Engineer: A phenylalanine on a helix, with a glutamate one turn away, marks this site on an acylphosphatase from the DPANN group.

The target sequence is: MRRVKVIIYGDVQGKYFRAGIKEKALFLDLNGYVKNNDDGSVTAILEGDDADIEEMIEFCKEGVRGASVDDVEVIEQDFKEEFDDFEIRY

The starting minibinder, 87 residues long, is: QLSDEEFKRQFASKKNDPAARKVAERAKEKLEKEGSKESKKAARLLDYLMTLSPASASILLEFVLQDPFMREAFRNVLGLFLEAIAQ

Backbone model:
């Protein structure tokens, strides 16, 4: 079990980007949340299995339809078991 | 066989039929009983799909169709929905 903060830069605050991340996380059995940041980037907090987190990171790099991803920053955090679901936060 | 787009539309719509809920419960139980990692994941995803709006379900089904095991499992489930609804 692992925890990461993922910061996604680009044209990424469209309606589908966070929804795509949410449904992908649920497909992968990842917990956490995704939110738009005030600077135009998107943050996802992910807790779960290492392989599933890596797959989510690659998904973020590819981008969801309608998004253009310029860069993805991954920050390791201590696993906290903070979440039991995955949500879009506002 | 239905196209992927028609499959997603049919599944997202038909899952809300009362007959489909009983079928989904039985399919979930069968998948859990099979016991593999893939079958248990399919059971979890099925349970979740049954709670989603049609729009959210269509997004999740897009990922389901990319996995060969999930694709086969959920196409079978739709078949069961259609059989139950036709009665």
């Amino acid at each position: 079990m692992r925890r990461v903060k993922v910061i996604i830069y680009g044209d990424v605050q469209g309606k589908y980007f966070r929804a795509g991340i949410k449904e992908k996380a649920l497909f992968l059995d990842l917990n956490g949340y995704v939110k738009n940041n005030d600077d135009g980037s998107v943050t996802a907090i992910l807790e779960g299995d290492d392989a599933d987190i890596e797959e989510m990171i690659e998904f973020c790099k590819e981008g969801v339809r309608g998004a253009s991803v310029d860069d993805v920053e991954v920050i390791e955090q201590d696993f906290k078991e903070e979440f039991d679901d995955f949500e879009i936060r506002y | 066989q239905l196209s992927d787009e028609e499959f997603k539309r049919q599944f997202a719509s038909k899952k809300n039929d009362p007959a489909a809920r009983k079928v989904a419960e039985r399919a979930k139980e069968k998948l859990e009983k099979e016991g593999s990692k893939e079958s248990k994941k399919a059971a979890r995803l099925l349970d979740y799909l049954m709670t989603l709006s049609p729009a959210s379900a269509s997004i999740l089904l897009e990922f389901v169709l990319q996995d060969p095991f999930m694709r086969e499992a959920f196409r079978n489930v739709l078949g069961l929905f259609l059989e139950a609804i036709a009665q």

Analyst: That is target Phe27, and the binder's third and fourth helices meet it. All structures here are modelled, so every effect on binding is a prediction rather than a measurement. Each mutant is made from the incumbent, the best binder so far.

Engineer: Binder Phe63, in helix 4, packs against target Glu23, Lys24, Phe27 and Phe59. What's the verdict on Phe63Ile?

Analyst: Unfavourable, with far weaker predicted binding. No reliable bound arrangement emerges. A short, branched side chain probably cannot replace a broad ring lying against the target's aromatic residues.

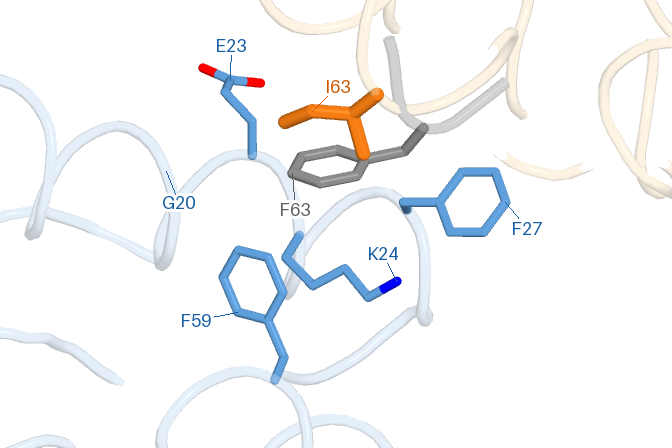
Phe63Ile, with the old side chain gray, the new one orange, and target Gly20, Glu23, Lys24, Phe27 and Phe59 blue. Only one of the repeated predictions is pictured each time, with dashes for its possible hydrogen bonds; the text follows the consensus of the predictions, so the two can differ.

Engineer: Binder Phe7, in helix 1, has no steady contact with the target. Does Phe7Leu improve on the incumbent?

Analyst: No, predicted binding declines sharply, and the binder's placement becomes uncertain. Direct contacts don't explain this.

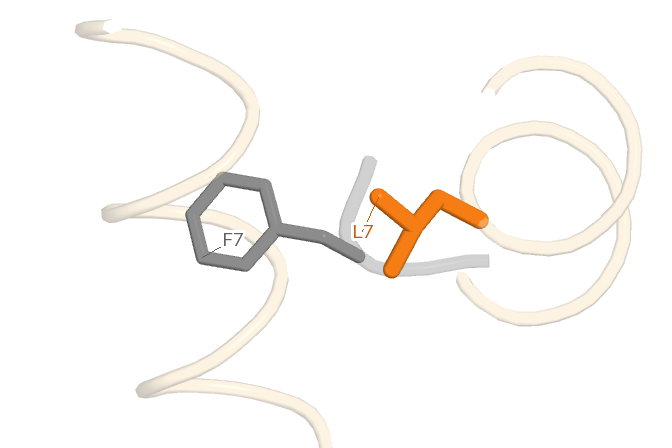
Phe7Leu, with no target residue near enough to draw.

Engineer: Phe63Met replaces the ring beside target Phe27 and Phe59 with a flexible chain. Would it bind less well than the incumbent?

Analyst: Yes, far less well in the prediction, with no dependable docking. Methionine is hydrophobic too, which suggests that shape matters here as well as greasiness.

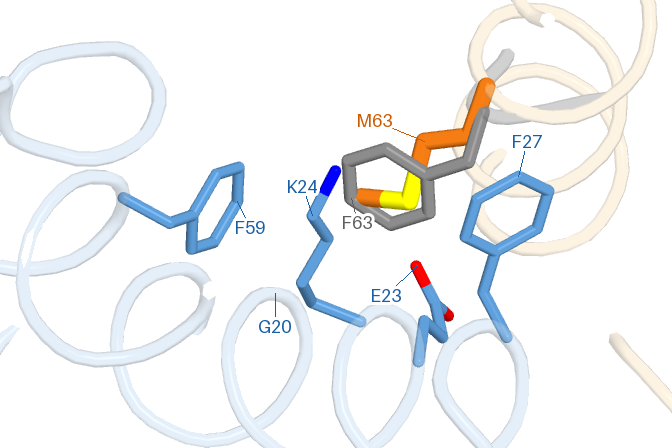
Phe63Met among target Glu23, Lys24, Phe27 and Phe59.

Engineer: Binder Ser56, in helix 4, only grazes target Glu23. Rank Ser56Pro against the incumbent: which binds more strongly?

Analyst: The mutant is predicted to be stronger and becomes the incumbent. Pro56 also just grazes Glu23, but binder Tyr48 gains a hydrogen bond to that glutamate. Proline restricts the backbone and may steady the beginning of helix 4.

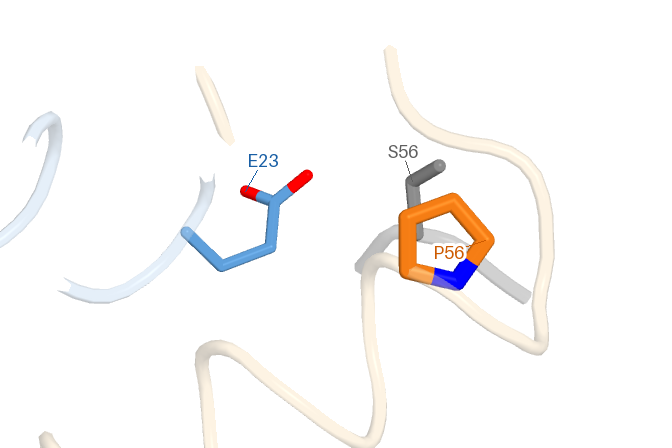
Ser56Pro beside target Glu23.

Engineer: Binder Leu45, in helix 3, rests on target Phe27, and binder Glu62 forms a salt bridge with target Arg65. What's the verdict on Leu45Val with Glu62Tyr?

Analyst: Unfavourable, with much weaker computed binding. Val45 hardly reaches Phe27, and Tyr62 holds no steady contact. Binder Met70 now packs against Phe27, but binder Lys41 and Tyr48 lose their hydrogen bonds to the target. Valine may be too short, though the lost salt bridge could also matter.

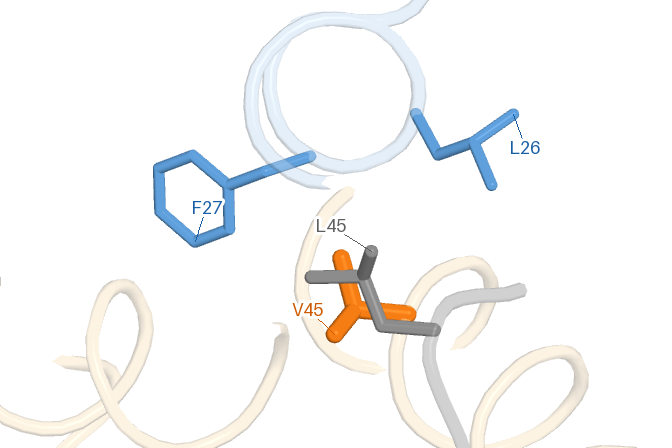
Leu45Val near target Leu26 and Phe27.

Engineer: Binder Arg44, in helix 3, hydrogen-bonds to the backbone of target Leu26 and Phe27, and lies against target Asp29 in a salt bridge. Does Arg44Glu, together with Glu62Tyr, improve binding?

Analyst: No, predicted binding falls steeply, and no convincing complex forms. Glutamate cannot donate those hydrogen bonds and would likely repel Asp29, although its effect isn't separated from that of Glu62Tyr.

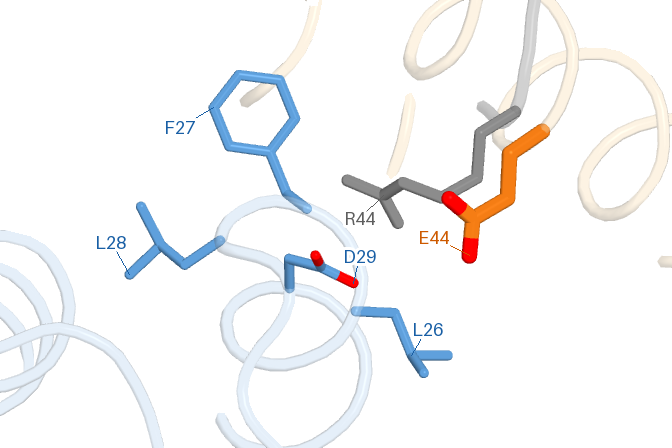
Arg44Glu with target Leu26, Phe27, Leu28 and Asp29.

Engineer: Binder Lys41, in helix 3, hydrogen-bonds to the backbone of target Phe27, while Leu52, in a binder loop, brushes target Glu23. Would Lys41Glu with Leu52Arg bind less well?

Analyst: Yes, it is expected to bind much less well, and its position is unresolved. Losing the lysine's hydrogen bond and adding negative charge near an acidic surface could be responsible, as could the new arginine.

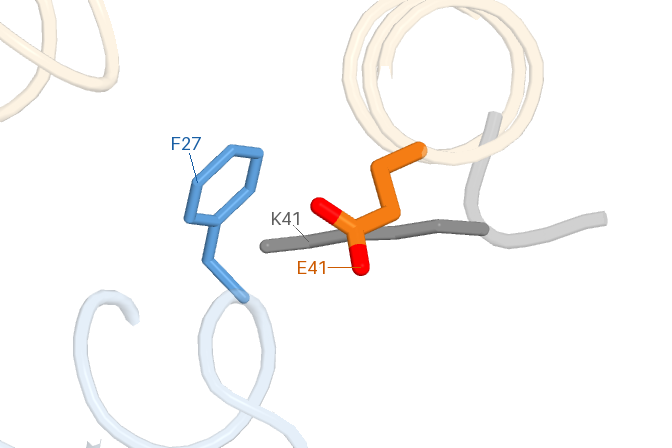
Lys41Glu beside target Phe27.

Engineer: Binder Tyr48, in helix 3, hydrogen-bonds to target Glu23 and leans on target Leu26. Binder Met70, in helix 5, skims target Phe27. How does Tyr48Ala with Met70Gln rank against the incumbent?

Analyst: The mutant appears stronger in the prediction, and both substitutions are carried forward. Ala48 still meets Leu26, Gln70 still skims Phe27, and binder Leu60 gains packing against Leu26. The tyrosine's hydrogen bond is evidently dispensable. Removing its bulk may let the helices settle closer, but neither substitution can take the credit alone.

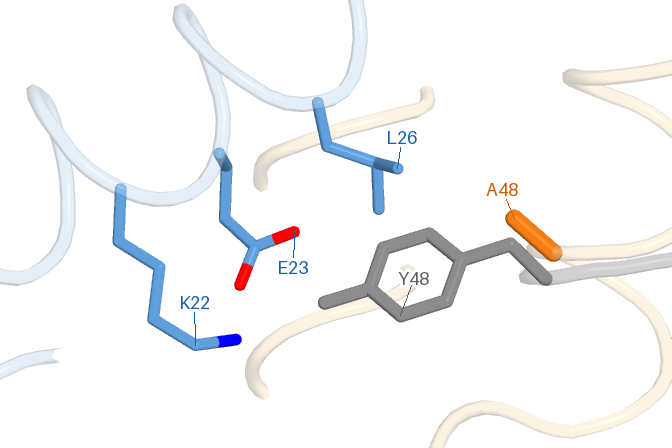
Tyr48Ala near target Lys22, Glu23 and Leu26.

Engineer: Neither binder Phe7 nor binder Phe81, in helix 5, steadily touches the target. What's the verdict on Phe7Leu with Phe81Met?

Analyst: Favourable: predicted binding improves, and this becomes the incumbent. Neither new residue makes a lasting target contact, so the interface offers no explanation. Phe7Leu alone does badly in the starting design, so its effect may depend on Met81 or on the substitutions adopted since, perhaps through the binder's internal packing.

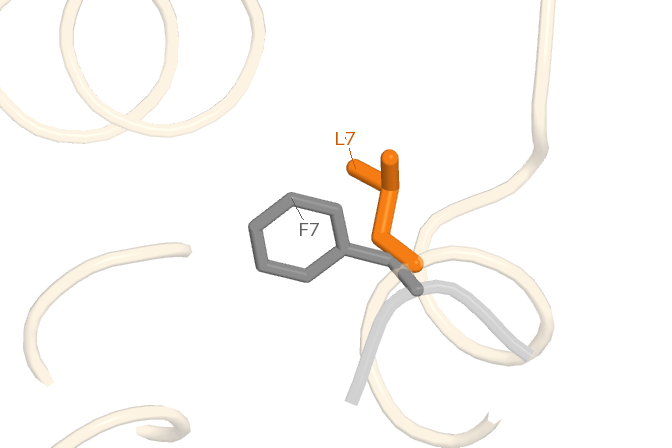
Phe7Leu, with no target residue within drawing range.

Engineer: Binder Leu52 lightly touches target Glu23 and Leu26, and binder Leu60, in helix 4, sits against target Leu26 and Phe27. Does Leu52Lys with Leu60Tyr improve on the incumbent?

Analyst: No, modelled binding declines greatly, with no trustworthy placement. Tyrosine may be too large and polar for the space leucine fills, though the lysine may contribute.

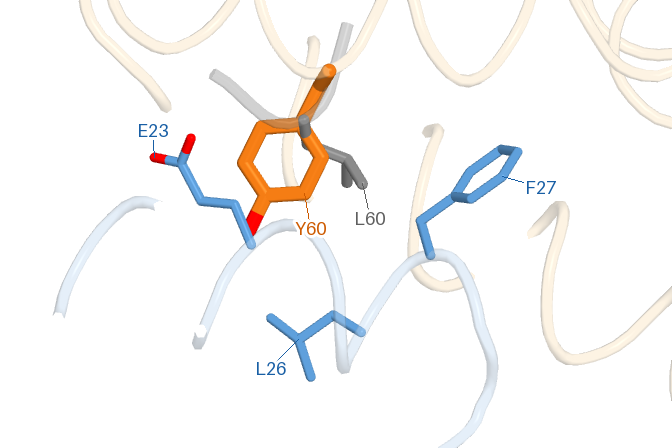
Leu60Tyr with target Glu23, Leu26 and Phe27.

Engineer: Binder Lys41 now packs against target Phe27 as well as bonding to its backbone, and binder Phe63 touches the same residue. Would Lys41Tyr with Phe63Asp bind less well?

Analyst: Yes, far less well by prediction, and the complex is poorly defined. Burying aspartate's charge beside aromatic rings and target Glu23 is probably costly, and tyrosine may not reproduce the lysine's hydrogen bond.

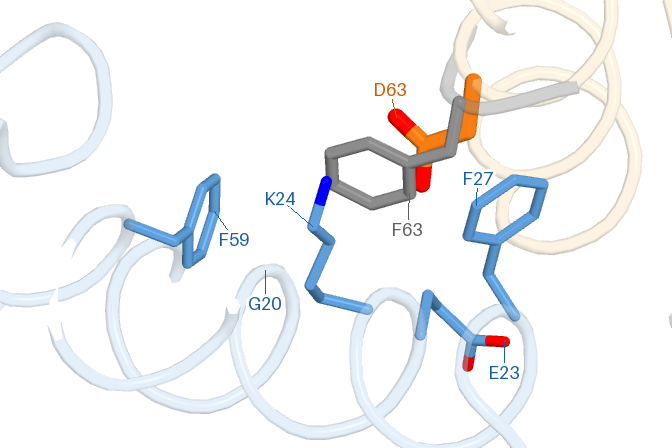
Phe63Asp among target Glu23, Lys24, Phe27 and Phe59.

Engineer: Binder Val64 joins its neighbour Phe63 against target Phe27. Which binds more strongly, Phe63Leu with Val64Ala or the incumbent?

Analyst: The incumbent, by a wide predicted margin. The mutant finds no settled position. Both side chains shrink, which probably leaves Phe27 poorly covered.

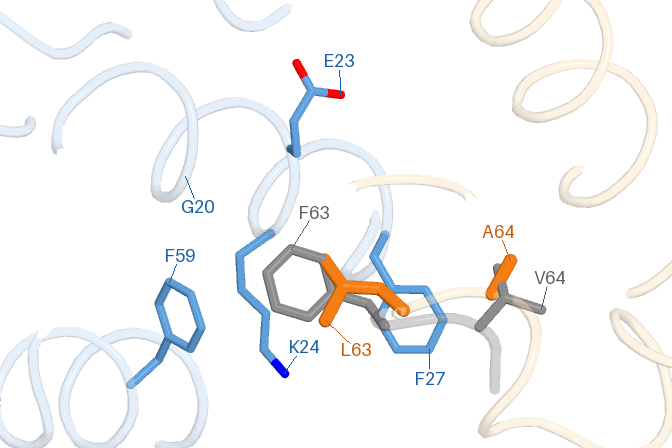
Phe63Leu and Val64Ala near target Glu23, Lys24, Phe27 and Phe59.

Engineer: In the incumbent, Pro56 now packs against target Glu23, and Val64 against target Phe27. What's the verdict on Pro56His with Val64Trp?

Analyst: Unfavourable, with much weaker expected binding and no clear docking. Tryptophan may crowd Phe27, while histidine gives up proline's backbone restraint. Either could account for the loss.

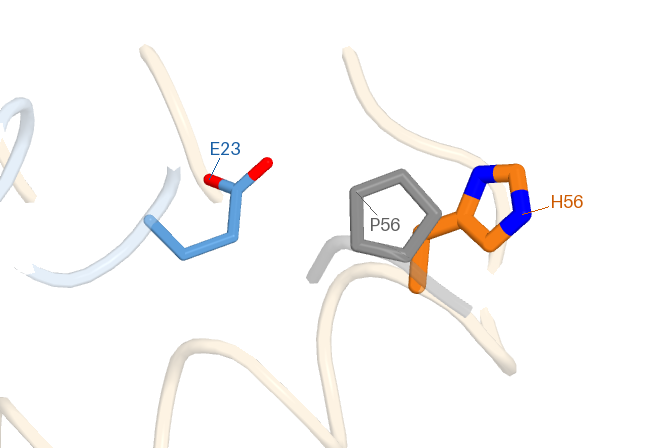
Pro56His beside target Glu23.

Engineer: Phe63Tyr with Val64Ala again alters the neighbours touching target Phe27, this time keeping a ring. Is binding improved?

Analyst: No, computed binding drops a long way, and the bound arrangement is uncertain. The added hydroxyl may be hard to accommodate, and alanine offers less packing surface than valine.

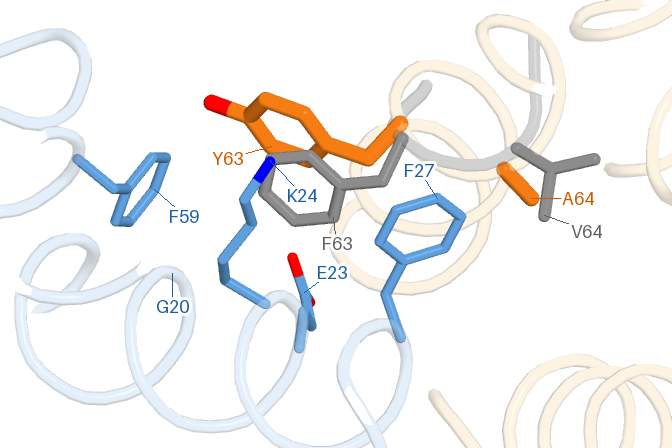
Phe63Tyr and Val64Ala near target Glu23, Lys24, Phe27 and Phe59.

Engineer: Binder Pro56 and Phe63 both touch target Glu23, with the ring also reaching target Lys24, Phe27 and Phe59. Would Pro56Val with Phe63Ile bind less well?

Analyst: Yes, much less well in the model. Both new residues keep those partners, binder Ala55 and Ile59 pick up target Tyr16, and binder Leu60 picks up Glu23. However, binder Lys41 stops packing against Phe27, and binder Arg44 loses its hydrogen bond to that residue's backbone and its packing against target Asp29. The binder seems to shift, gaining contacts elsewhere at the expense of helix 3.

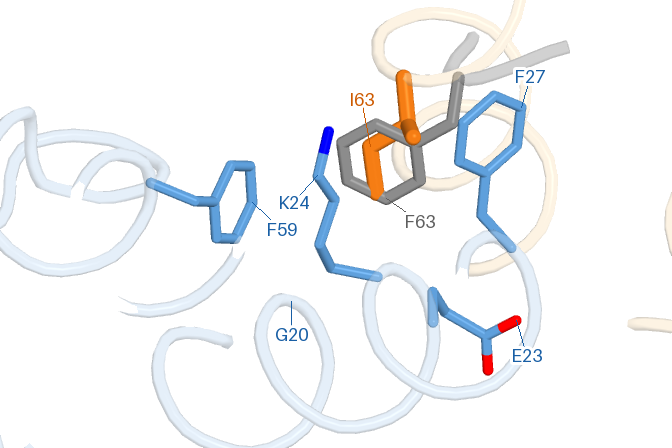
Phe63Ile among target Glu23, Lys24, Phe27 and Phe59.

Engineer: Binder Arg44 holds the target's backbone and Asp29, while binder Phe63 covers its aromatic patch. How does Arg44His with Phe63Ser rank against the incumbent?

Analyst: The incumbent is predicted to bind far more strongly, and the mutant cannot be placed reliably. Histidine is shorter than arginine and mostly uncharged, and serine is small and polar, so both anchors probably suffer.

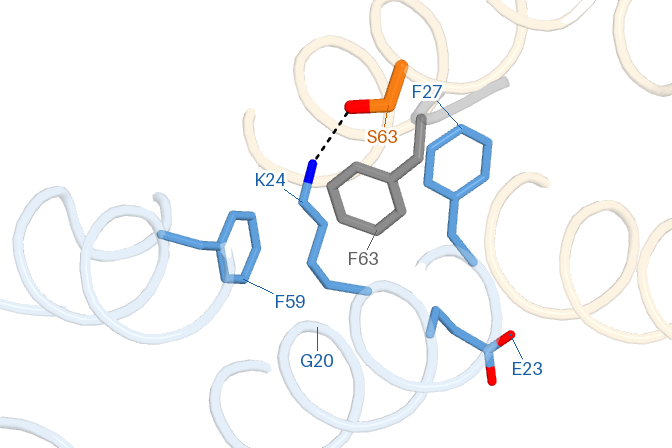
Phe63Ser with target Glu23, Lys24, Phe27 and Phe59.

Engineer: Binder Leu60 and Phe63 both press on target Phe27, and the leucine also meets target Leu26. What's the verdict on Leu60Ala with Phe63Leu?

Analyst: Unfavourable: predicted binding is far weaker, without a credible complex. Trimming both probably takes too much from the hydrophobic face of helix 4.

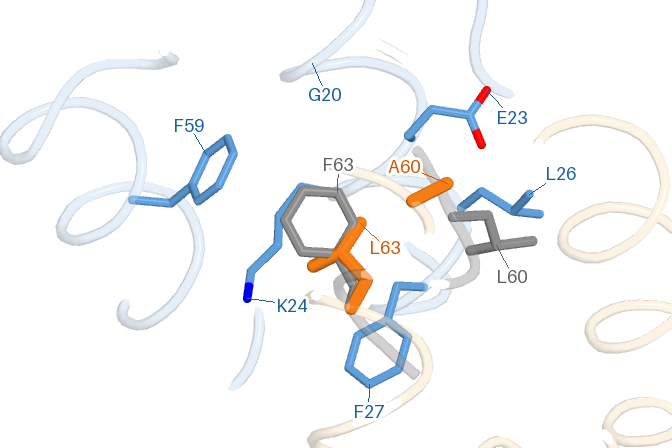
Leu60Ala and Phe63Leu near target Glu23, Lys24, Leu26, Phe27 and Phe59.

Engineer: Leu60Met alone keeps a hydrophobic side chain where leucine meets target Leu26 and Phe27. Does it improve on the incumbent?

Analyst: No, predicted binding declines sharply. Met60 keeps both partners, but binder Arg44 loses its salt bridge to target Asp29, and Asp67, in a binder loop, stops packing against Phe27. Leucine's branched shape may set a spacing that those other contacts need.

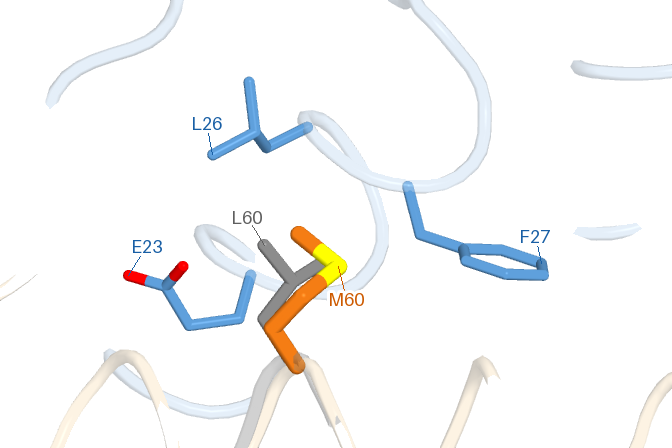
Leu60Met with target Glu23, Leu26 and Phe27.

Engineer: Binder Lys37, in helix 3, has no steady target partner, while binder Phe63 meets target Glu23, Lys24, Phe27 and Phe59. Would Lys37His with Phe63Tyr bind less well?

Analyst: Yes, it is predicted to bind far less well. His37 makes no steady contact either, and Tyr63 keeps the ring's partners while adding a hydrogen bond to the backbone of target Gly20. These contacts don't explain the loss. Burying the hydroxyl may cost more than its bond repays, or His37 may act indirectly.

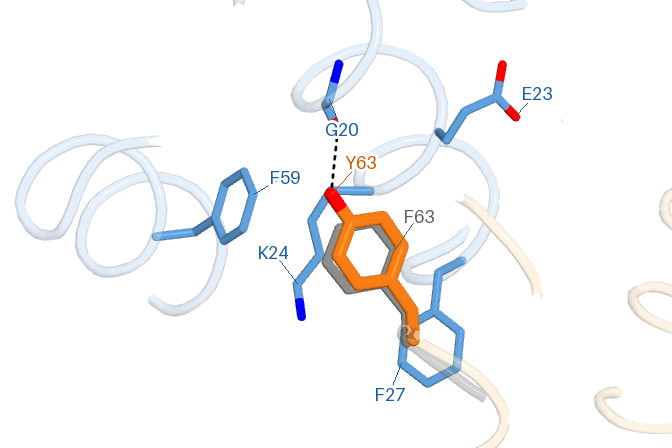
Phe63Tyr among target Gly20, Glu23, Lys24, Phe27 and Phe59.

Engineer: Which design is best overall?

Analyst: The one carrying Phe7Leu, Tyr48Ala, Ser56Pro, Met70Gln and Phe81Met. It is predicted to bind far better than the starting design, and its interface is modelled with confidence.

Its sequence is: QLSDEELKRQFASKKNDPAARKVAERAKEKLEKEGSKESKKAARLLDALMTLSPAPASILLEFVLQDPFQREAFRNVLGLMLEAIAQ

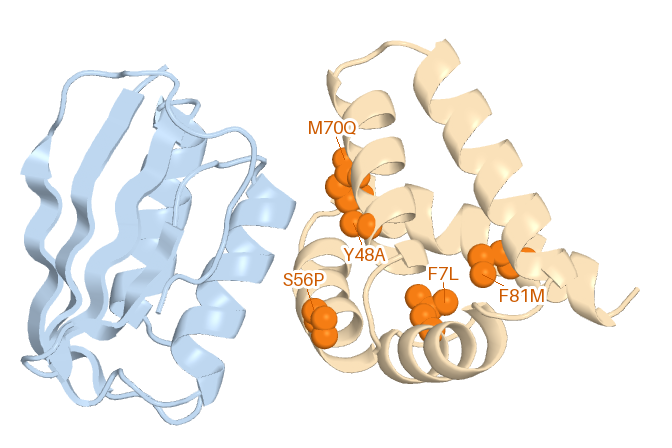
The final complex, with the target pale blue, the binder pale orange, and side chains that differ from the start as orange spheres.

Engineer: What does this target want from a binder?

Analyst: The predictions favour a closely fitted hydrophobic surround for target Phe27, built from binder Leu45, Leu60, Phe63 and Val64, with Asp67 alongside. Phenylalanine suits binder position 63, where it also reaches target Glu23, Lys24 and Phe59, and leucine suits position 60. Single substitutions support those choices, whereas the evidence for positions 41, 44, 45 and 64 comes only from paired changes.

They also favour long, positively charged hydrogen-bond donors on helix 3: Lys41 and Arg44 for the target's backbone, with the arginine also pairing with target Asp29. Binder Pro56 and Ile59 lie against target Glu23, and a small residue suffices at binder position 48.

The predicted gains come from the rim of the interface and from positions away from it. Avoid reversing the charges at binder positions 41 and 44 or resizing the side chains that enclose target Phe27, since even mutants that keep or add contacts there can be predicted to bind much more weakly.